Engineer: The target is a DUF35 domain-containing protein from Actinomycetaceae: MAPCAGEVVSVDEVAVFRPHPDKPEPSYVWTGFRIVDGVMTATVVGGYDATEYPDGYVNAVDVTVGETLELPHAGRATLLDVMPASAPGAHGTVTFCWEPSPELLSTPSA

The starting nanobody, numbered sequentially like the target, is: EVQLVESGGGVVQPGGSLRLSCVASRIIVSRAAMAWYRQTPGNQRDWLATIFPRGYTSYADSVKGRFTVSRDNAKNTVYLQMNSLRPEDTALYYCRDIFYDYWGQGTLVTVSS

Computed backbone of the complex, before any changes:
């Protein structure tokens, strides 16, 4: 597997991933961690408020390990690993390569 | 200030049903990721279910098929419908705005024979 050109990020299920250090948006949640027939999949939900960027919200997009999801106005996420919860009450984890777009870092705060 | 107020808890027999409500103020639930958690004494809060701004729902494996999260945008209220209740569902139930980390005070559910 090629090295990550960006930052390797790990998040627990339903923890908020907020890629801009100074802004409350965009915000994403990874959820639905599962391995079905050997395929590791997670679901991404979130982004920008629809009134500011109508195409800036991703509504429950499924991603498998090895796939890259374009997050409008924010960057690219390539799913690297999915670890579903190992016990009741535990949290699953995903790991992805995050490549922020220049647009993310240059967009002024609202 | 943001407030989340849970209600609808009570005592119910095993196999029964309850619907919990979470009324929000100073946030718009249709633009929030609203979640339900529960807690038993001596344990951390366990995530149960989330409803996201555009209606996507996600559930912990332990409650899939028995619990349903929903909302009424006109009442700014999130619901947790709990069916086929079991004694192990006895807990204090909380709602949470995940993106901004606001919590309610909780409502107690007791499932006893």
């Amino acid at each position: 597997m090629a090295p990550c050109a960006g930052e390797v990020v790990s998040v627990d299920e339903v923890a908020v991933f907020r890629p801009h250090p100074d802004k409350p948006e965009p915000s994403y949640v990874w959820t639905g961690f599962r391995i079905v027939d050997g395929v590791m999949t997670a679901t991404v939900v979130g982004g920008y408020d629809a009134t500011e960027y109508p195409d800036g919200y991703v509504n429950a997009v499924d991603v498998t390990v090895g796939e890259t999801l374009e997050l409008p106005h924010a960057g690219r996420a390539t799913l690297l690993d999915v670890m579903p919860a190992s016990a009741p009450g535990a949290h699953g984890t995903v790991t992805f390569c995050w490549e922020p777009s220049p647009e993310l870092l240059s967009t002024p705060s609202a | 200030e943001v407030q989340l107020v849970e209600s609808g808890g009570g005592v119910v027999q095993p196999g029964g049903s309850l619907r919990l409500s979470c009324v929000a103020s100073r946030i718009i639930v249709s633009r929030a990721a609203m979640a339900w958690y529960r807690q038993t004494p001596g344990n951390q809060r366990d995530w149960l279910a989330t409803i996201f701004p555009r209606g996507y729902t996600s559930y912990a494996d332990s409650v899939k098929g028995r619990f349903t999260v929903s909302r009424d945008n006109a009442k700014n209220t999130v619901y947790l419908q709990m069916n086929s209740l079991r004694p192990e569902d006895t807990a204090l139930y909380y709602c949470r705005d995940i993106f901004y980390d606001y919590w309610g005070q909780g409502t107690l559910v007791t499932v006893s024979s």

Analyst: All structures and binding outcomes here are computed predictions, not measurements.

Engineer: The first round is P53E/R54K/F99Y. In the binder's CDR2, P53 rests on target Y57, and R54 on Y57 and N59. In CDR3, F99 lies against target V16, S27 and V29, with a backbone hydrogen bond to R18. What happens?

Analyst: Computed binding goes down sharply, and no reliable pose emerges. A charge replacing proline or a hydroxyl beside the valines could be costly, but the three swaps can't be separated.

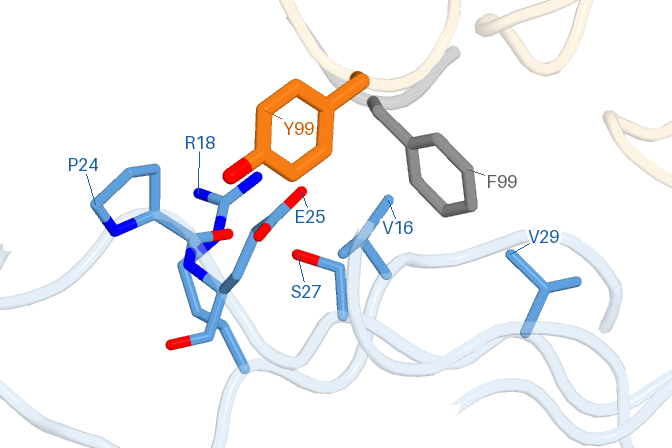
F99Y overlaid on the earlier pose near target V16, R18, S27 and V29, with the old side chain gray, the new one orange and target residues blue. Here and below, any dashes link polar atoms that lie close in one sampled model; only those that persist from model to model count as bonds in the text.

Engineer: What about Y56R/S58D/I98Y? In CDR2, Y56 covers target T43, V45 and A60, and S58 hydrogen-bonds to target T31. I98, in CDR3, grazes target V14 and V16.

Analyst: It scores below the starting design, and its placement is uncertain. Two new charges may suit this largely uncharged patch poorly.

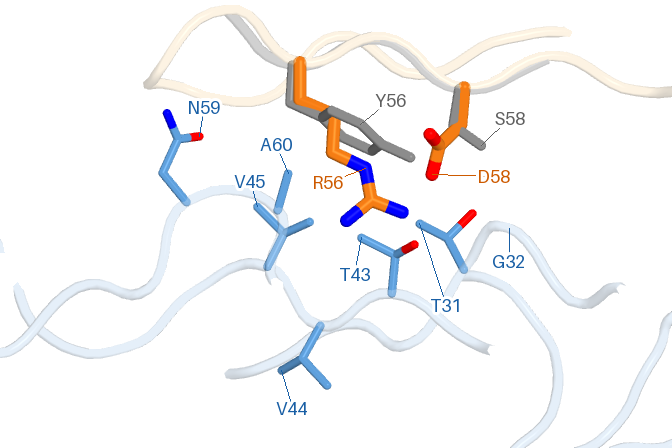
Y56R/S58D overlaid on the earlier pose near target T31, T43, V45 and A60.

Engineer: And Y56T alone, changing the residue over target T43, V45 and A60?

Analyst: That comes out far behind in the prediction, with no dependable pose. Threonine keeps a hydroxyl but is probably too short to cover what the ring does.

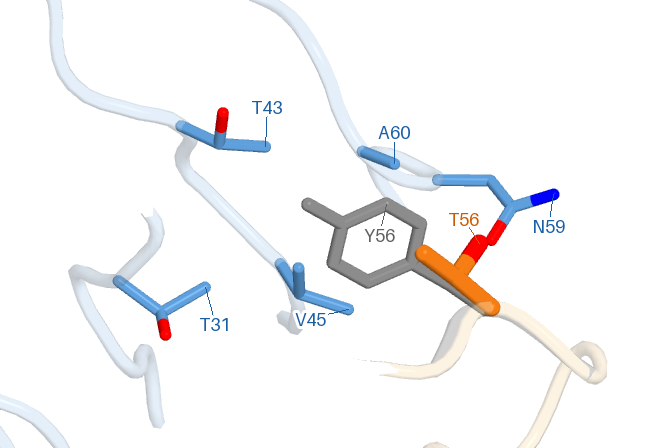
Y56T overlaid on the earlier pose near target T43, V45 and A60.

Engineer: Next is R54L, where the arginine leans on target Y57 and N59.

Analyst: Computed binding goes up substantially, making this the baseline. Leucine keeps both contacts and adds target A50, so the spot seems to reward nonpolar packing without needing a charge. Elsewhere, binder R31 gains contact with target T51, and binder Y100 a hydrogen bond to target E25. S58 loses its hydrogen bond, and F99 its contact with target V29.

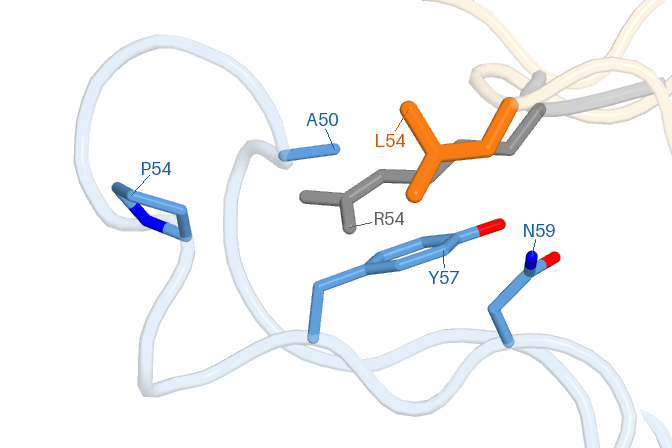
R54L beside target A50, Y57 and N59.

Engineer: On that baseline, R31 in CDR1 touches target T51 and forms salt bridges with D49 and E52. How does R31N fare?

Analyst: It is predicted to diminish binding greatly, and the pose becomes uncertain. Asparagine is shorter and neutral, so it likely can't replace arginine's pairing with that acidic loop.

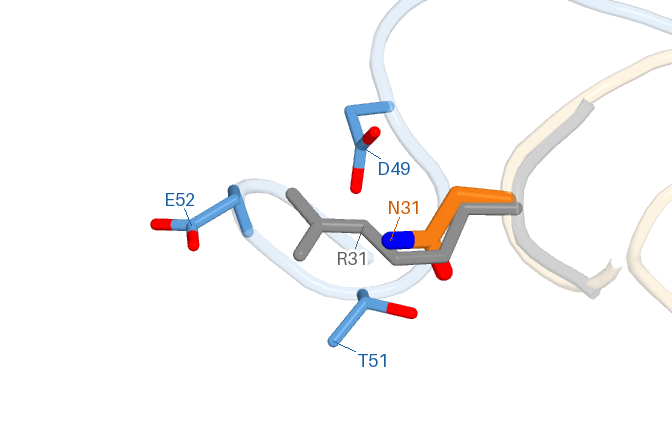
R31N overlaid on the earlier pose near target D49, T51 and E52.

Engineer: Now T50S/L54Y/Y100R. Binder T50, in CDR2, has no consistent contact, and L54 meets target A50, Y57 and N59. Y100, in CDR3, touches target P24 and hydrogen-bonds to E25.

Analyst: This is superior by the score and becomes the baseline. S50 brushes target V14, Y54 touches only N59, and R100 has no lasting partner. Framework W47 gains target E13, while F52 in CDR2 packs against target T31 and S58 hydrogen-bonds to it again. R31 loses its D49 salt bridge and T51 packing. With gains and losses mixed, the contacts don't clearly explain the result.

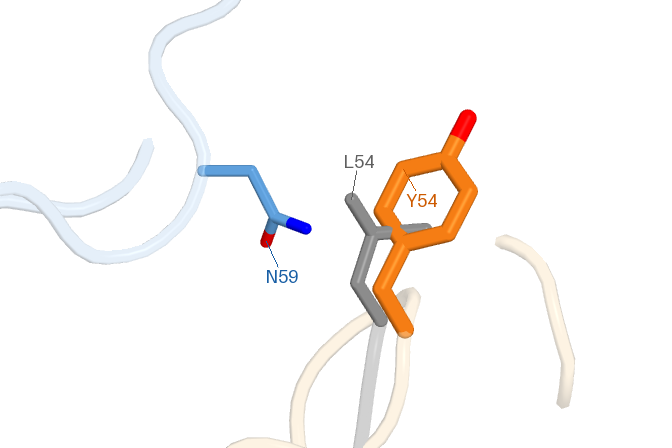
L54Y beside target N59, with the old binder overlaid on the new pose.

Engineer: F99 now spans target V16, S27, Y28, V29 and G46. What does F99V do?

Analyst: It scores far below the baseline and has no convincing pose. Valine is hydrophobic too, so the missing ingredient is probably the ring's reach and flat face.

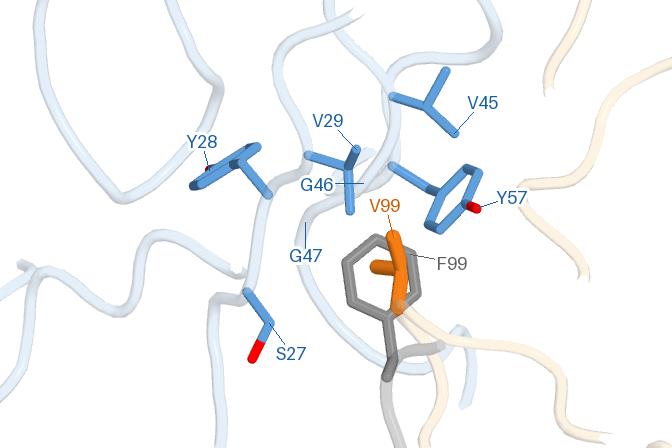
F99V near target S27, Y28, V29 and G46.

Engineer: Take Y54N/S58D/F99W. Y54 touches target N59, S58 hydrogen-bonds to target T31, and F99 occupies that same patch.

Analyst: Computed binding drops steeply. N54 still touches N59. D58 keeps the T31 bond and adds one to the backbone of target G32, but sits near the negatively charged E13. W99 holds target V16, V29 and G46, trading S27 and Y28 for V45 and Y57. Charge repulsion or the shifted ring could each be responsible.

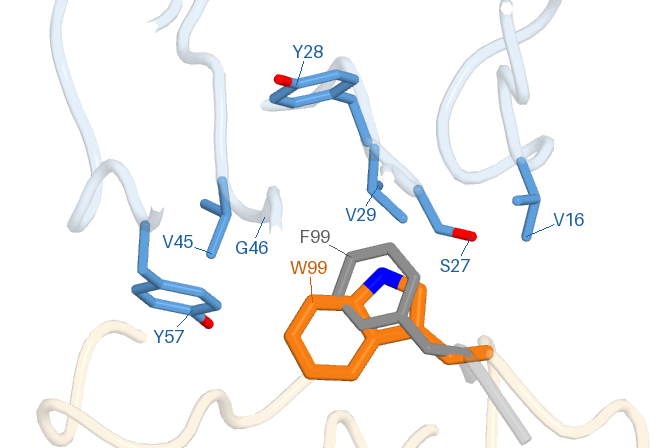
F99W among target V16, S27, Y28, V29, V45, G46 and Y57.

Engineer: Binder F52 sits on target V29, T31 and V45. What about F52I?

Analyst: It is much inferior by the score, with no trustworthy placement. A branched side chain presumably covers this strand surface less well than a flat ring.

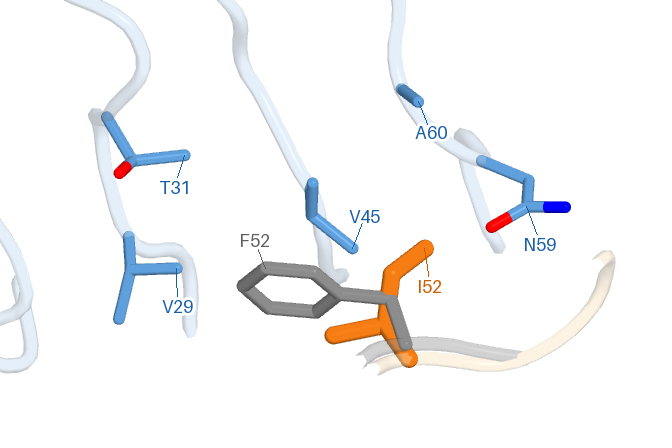
F52I overlaid on the earlier pose near target V29, T31 and V45.

Engineer: Then F52L/P53F/Y56V. F52 has those same contacts. P53 touches target Y57 and makes a backbone hydrogen bond to N59, while Y56 packs on target T43 and A60 and hydrogen-bonds to T43.

Analyst: The trio comes out far behind in the prediction, without a settled pose. It removes two aromatic rings and a proline that may shape CDR2, and any of those losses could matter.

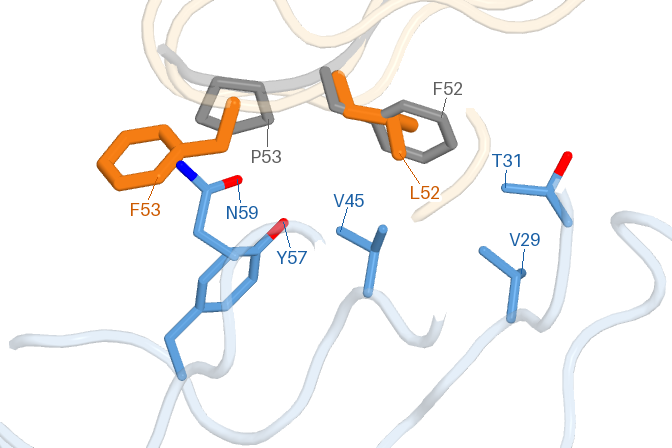
F52L/P53F overlaid on the earlier pose near target V29, V45, Y57 and N59.

Engineer: How does Y56T do on this baseline, where the tyrosine bonds to target T43 and touches A60?

Analyst: Again computed binding falls a long way, and the pose is unresolved. The same result in two backgrounds suggests this position needs more than a small polar side chain.

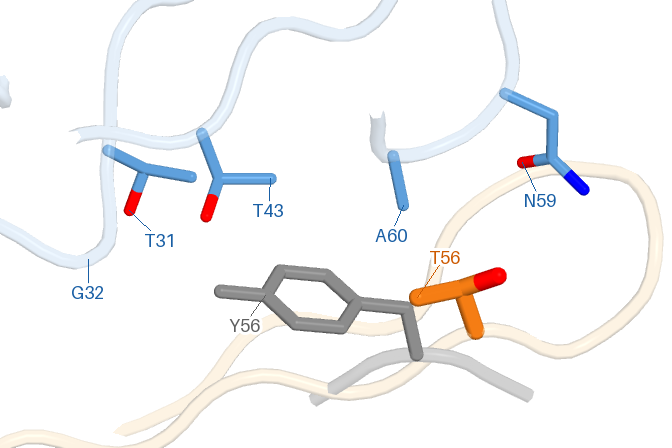
Y56T near target T31, T43 and A60.

Engineer: Consider Y56H/I98L/F99Y. Y56 lies on target T43 and A60, I98 on V14, and F99 on the patch around V16 and V29.

Analyst: It scores well below the baseline, with no reliable pose. The swaps look conservative, but both rings become more polar, which may hurt against nonpolar neighbours. No single swap can be blamed.

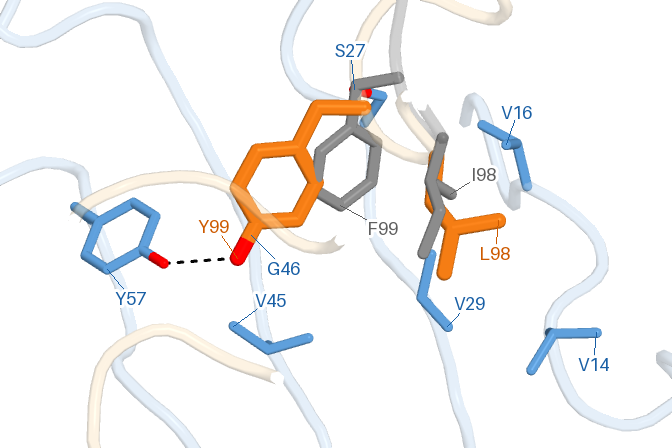
I98L/F99Y near target V14, V16, V29 and G46.

Engineer: And Y54F/S58D/I98F? The current residues contact target N59, T31 and V14, respectively.

Analyst: A large drop in binding is predicted. Yet F54 reaches target A50, Y57 and N59, D58 hydrogen-bonds to T31 and the G32 backbone, and F98 touches V14, V16 and V29. Meanwhile, W47 loses target E13 and F52 loses T31. The contacts don't account for so large a fall. S58D has accompanied a decline each time, though never on its own.

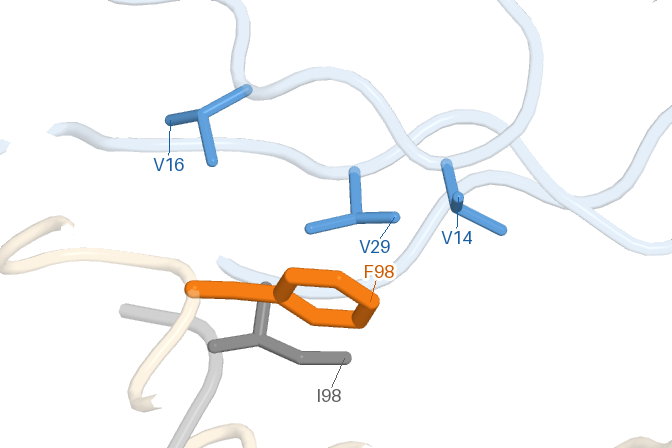
I98F beside target V14, V16 and V29.

Engineer: What of Y56E, at the position facing target T43 and A60?

Analyst: Computed binding goes down heavily, and no clear pose forms. Glutamate can accept hydrogen bonds, but it removes the ring and likely puts a charge where nothing balances it.

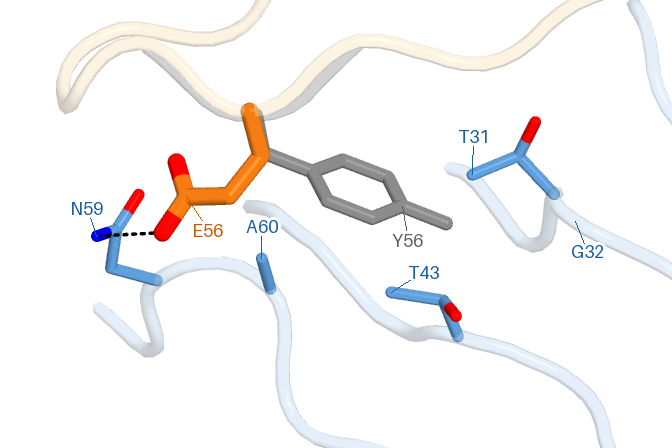
Y56E near target T31, T43 and A60.

Engineer: Next comes P53W/S58T/F99I. P53 meets target Y57 and N59, S58 bonds to T31, and F99 covers the V16 and V29 patch.

Analyst: This is far inferior by the score, and its placement is unreliable. Losing the F99 ring could be enough, judging by F99V, though tryptophan might also disturb CDR2.

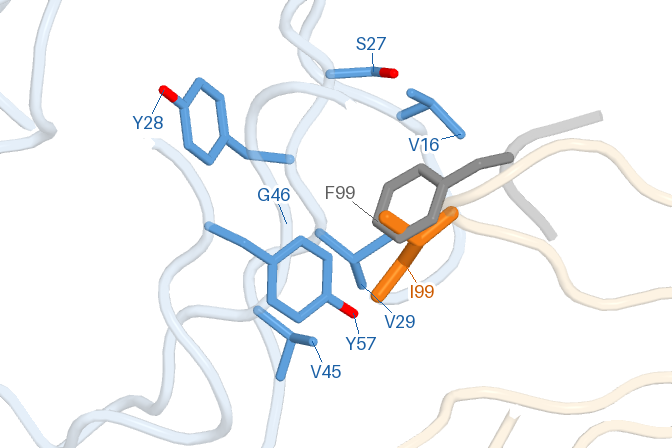
F99I near target V16, S27, Y28, V29 and G46.

Engineer: Now F52Y/Y54L/Y56F. F52 contacts target V29, T31 and V45, Y54 touches N59, and Y56 has its T43 hydrogen bond and its packing on T43 and A60.

Analyst: The set is predicted to boost binding, and it becomes the baseline. Y52 keeps only V45, L54 touches Y57 and N59, and F56 covers T31, T43 and A60. Binder R31 gains salt bridges with target D49 and E52, plus packing on T51. Those may contribute, though no swap earns the credit alone. The hydroxyl at binder position 56 appears dispensable here, with the ring retained.

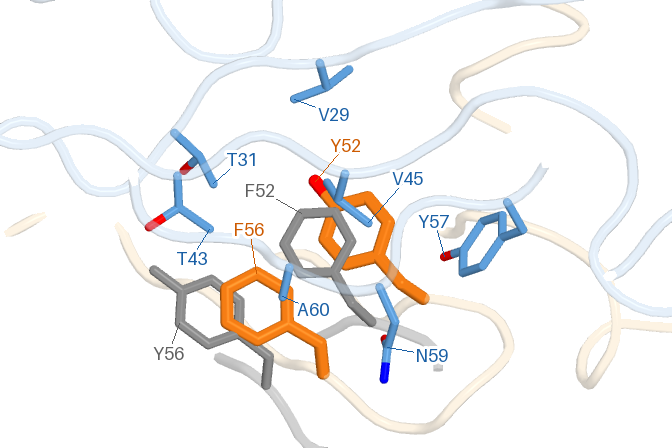
F52Y/Y56F near target V29, T31, T43, V45 and A60.

Engineer: From there, what about R31Y/Y52N/F99L? R31 pairs with target D49 and E52 and hydrogen-bonds to T51. Y52 rests on target V45, and F99 holds its patch plus a backbone bond to target R18.

Analyst: It comes out a long way behind in the prediction, lacking a credible pose. A positive charge and two rings disappear together, and earlier single swaps suggest all three positions are sensitive.

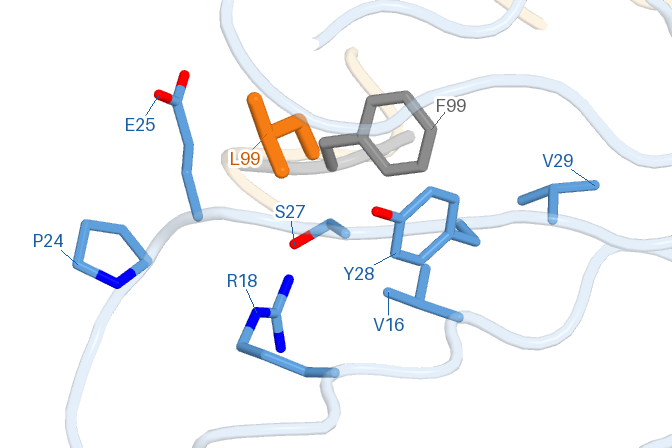
F99L overlaid on the earlier pose near target V16, R18, S27, Y28 and V29.

Engineer: And F99A alone, where the ring meets target V16, S27, Y28, V29 and G46?

Analyst: Computed binding falls sharply, leaving the pose in doubt. Alanine could in principle keep the backbone bond to target R18, so lost side-chain packing is the likelier cause.

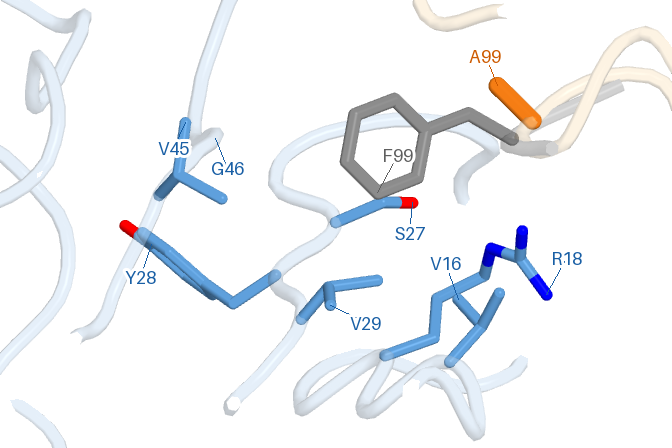
F99A overlaid on the earlier pose near target V16, R18, Y28, V29 and G46.

Engineer: How about Y52E/S58L/I98G? Y52 touches target V45, S58 hydrogen-bonds to T31, and I98 lies on V14.

Analyst: It scores far below the baseline, with no dependable pose. Glutamate brings charge toward a valine, leucine has no hydroxyl, and glycine has no side chain to pack. Each is a plausible cost.

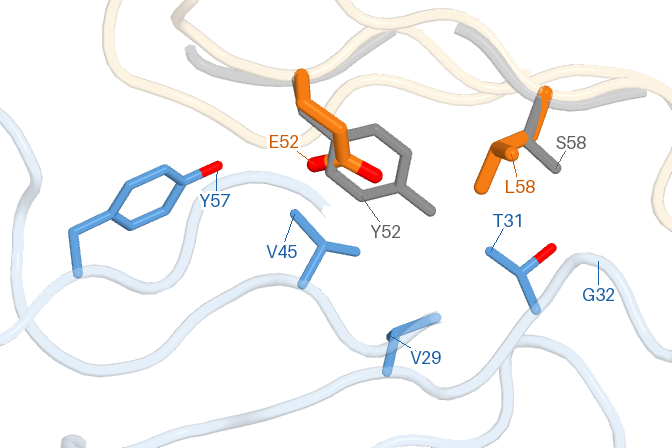
Y52E/S58L overlaid on the earlier pose near target V29, T31 and V45.

Engineer: Which design is best overall?

Analyst: The baseline from the F52Y/Y54L/Y56F round, which carries T50S/F52Y/R54L/Y56F/Y100R relative to the start. Its computed binding is far above the starting design's, and its interface is predicted with confidence. The sequence is: EVQLVESGGGVVQPGGSLRLSCVASRIIVSRAAMAWYRQTPGNQRDWLASIYPLGFTSYADSVKGRFTVSRDNAKNTVYLQMNSLRPEDTALYYCRDIFRDYWGQGTLVTVSS

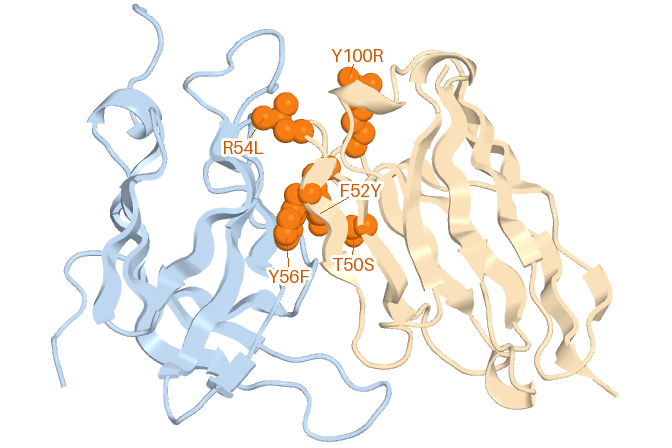
The final complex, with the target pale blue, the binder pale orange and side chains that differ from the start as orange spheres.

Engineer: So what does this target want from a binder?

Analyst: The predictions favor aromatic rings across its strand surface: phenylalanine at binder position 99 over target V16, S27, Y28, V29 and G46, and phenylalanine or tyrosine at 52 over V45 and at 56 over T43 and A60. They also favor arginine at binder position 31, facing target D49 and E52, and an uncharged packing residue at 54 beside target N59, with leucine the best supported.

Around that core, the best design keeps W47 on target E13 and V14, P53 on A50 and Y57, S58 bonded to T31, and I98 on V14, though none is tested alone. The predictions argue against replacing the rings with smaller nonaromatic side chains, putting a charge at 56, or removing the R31 charge. Aspartate at 58 is suspect, on evidence from combined swaps only.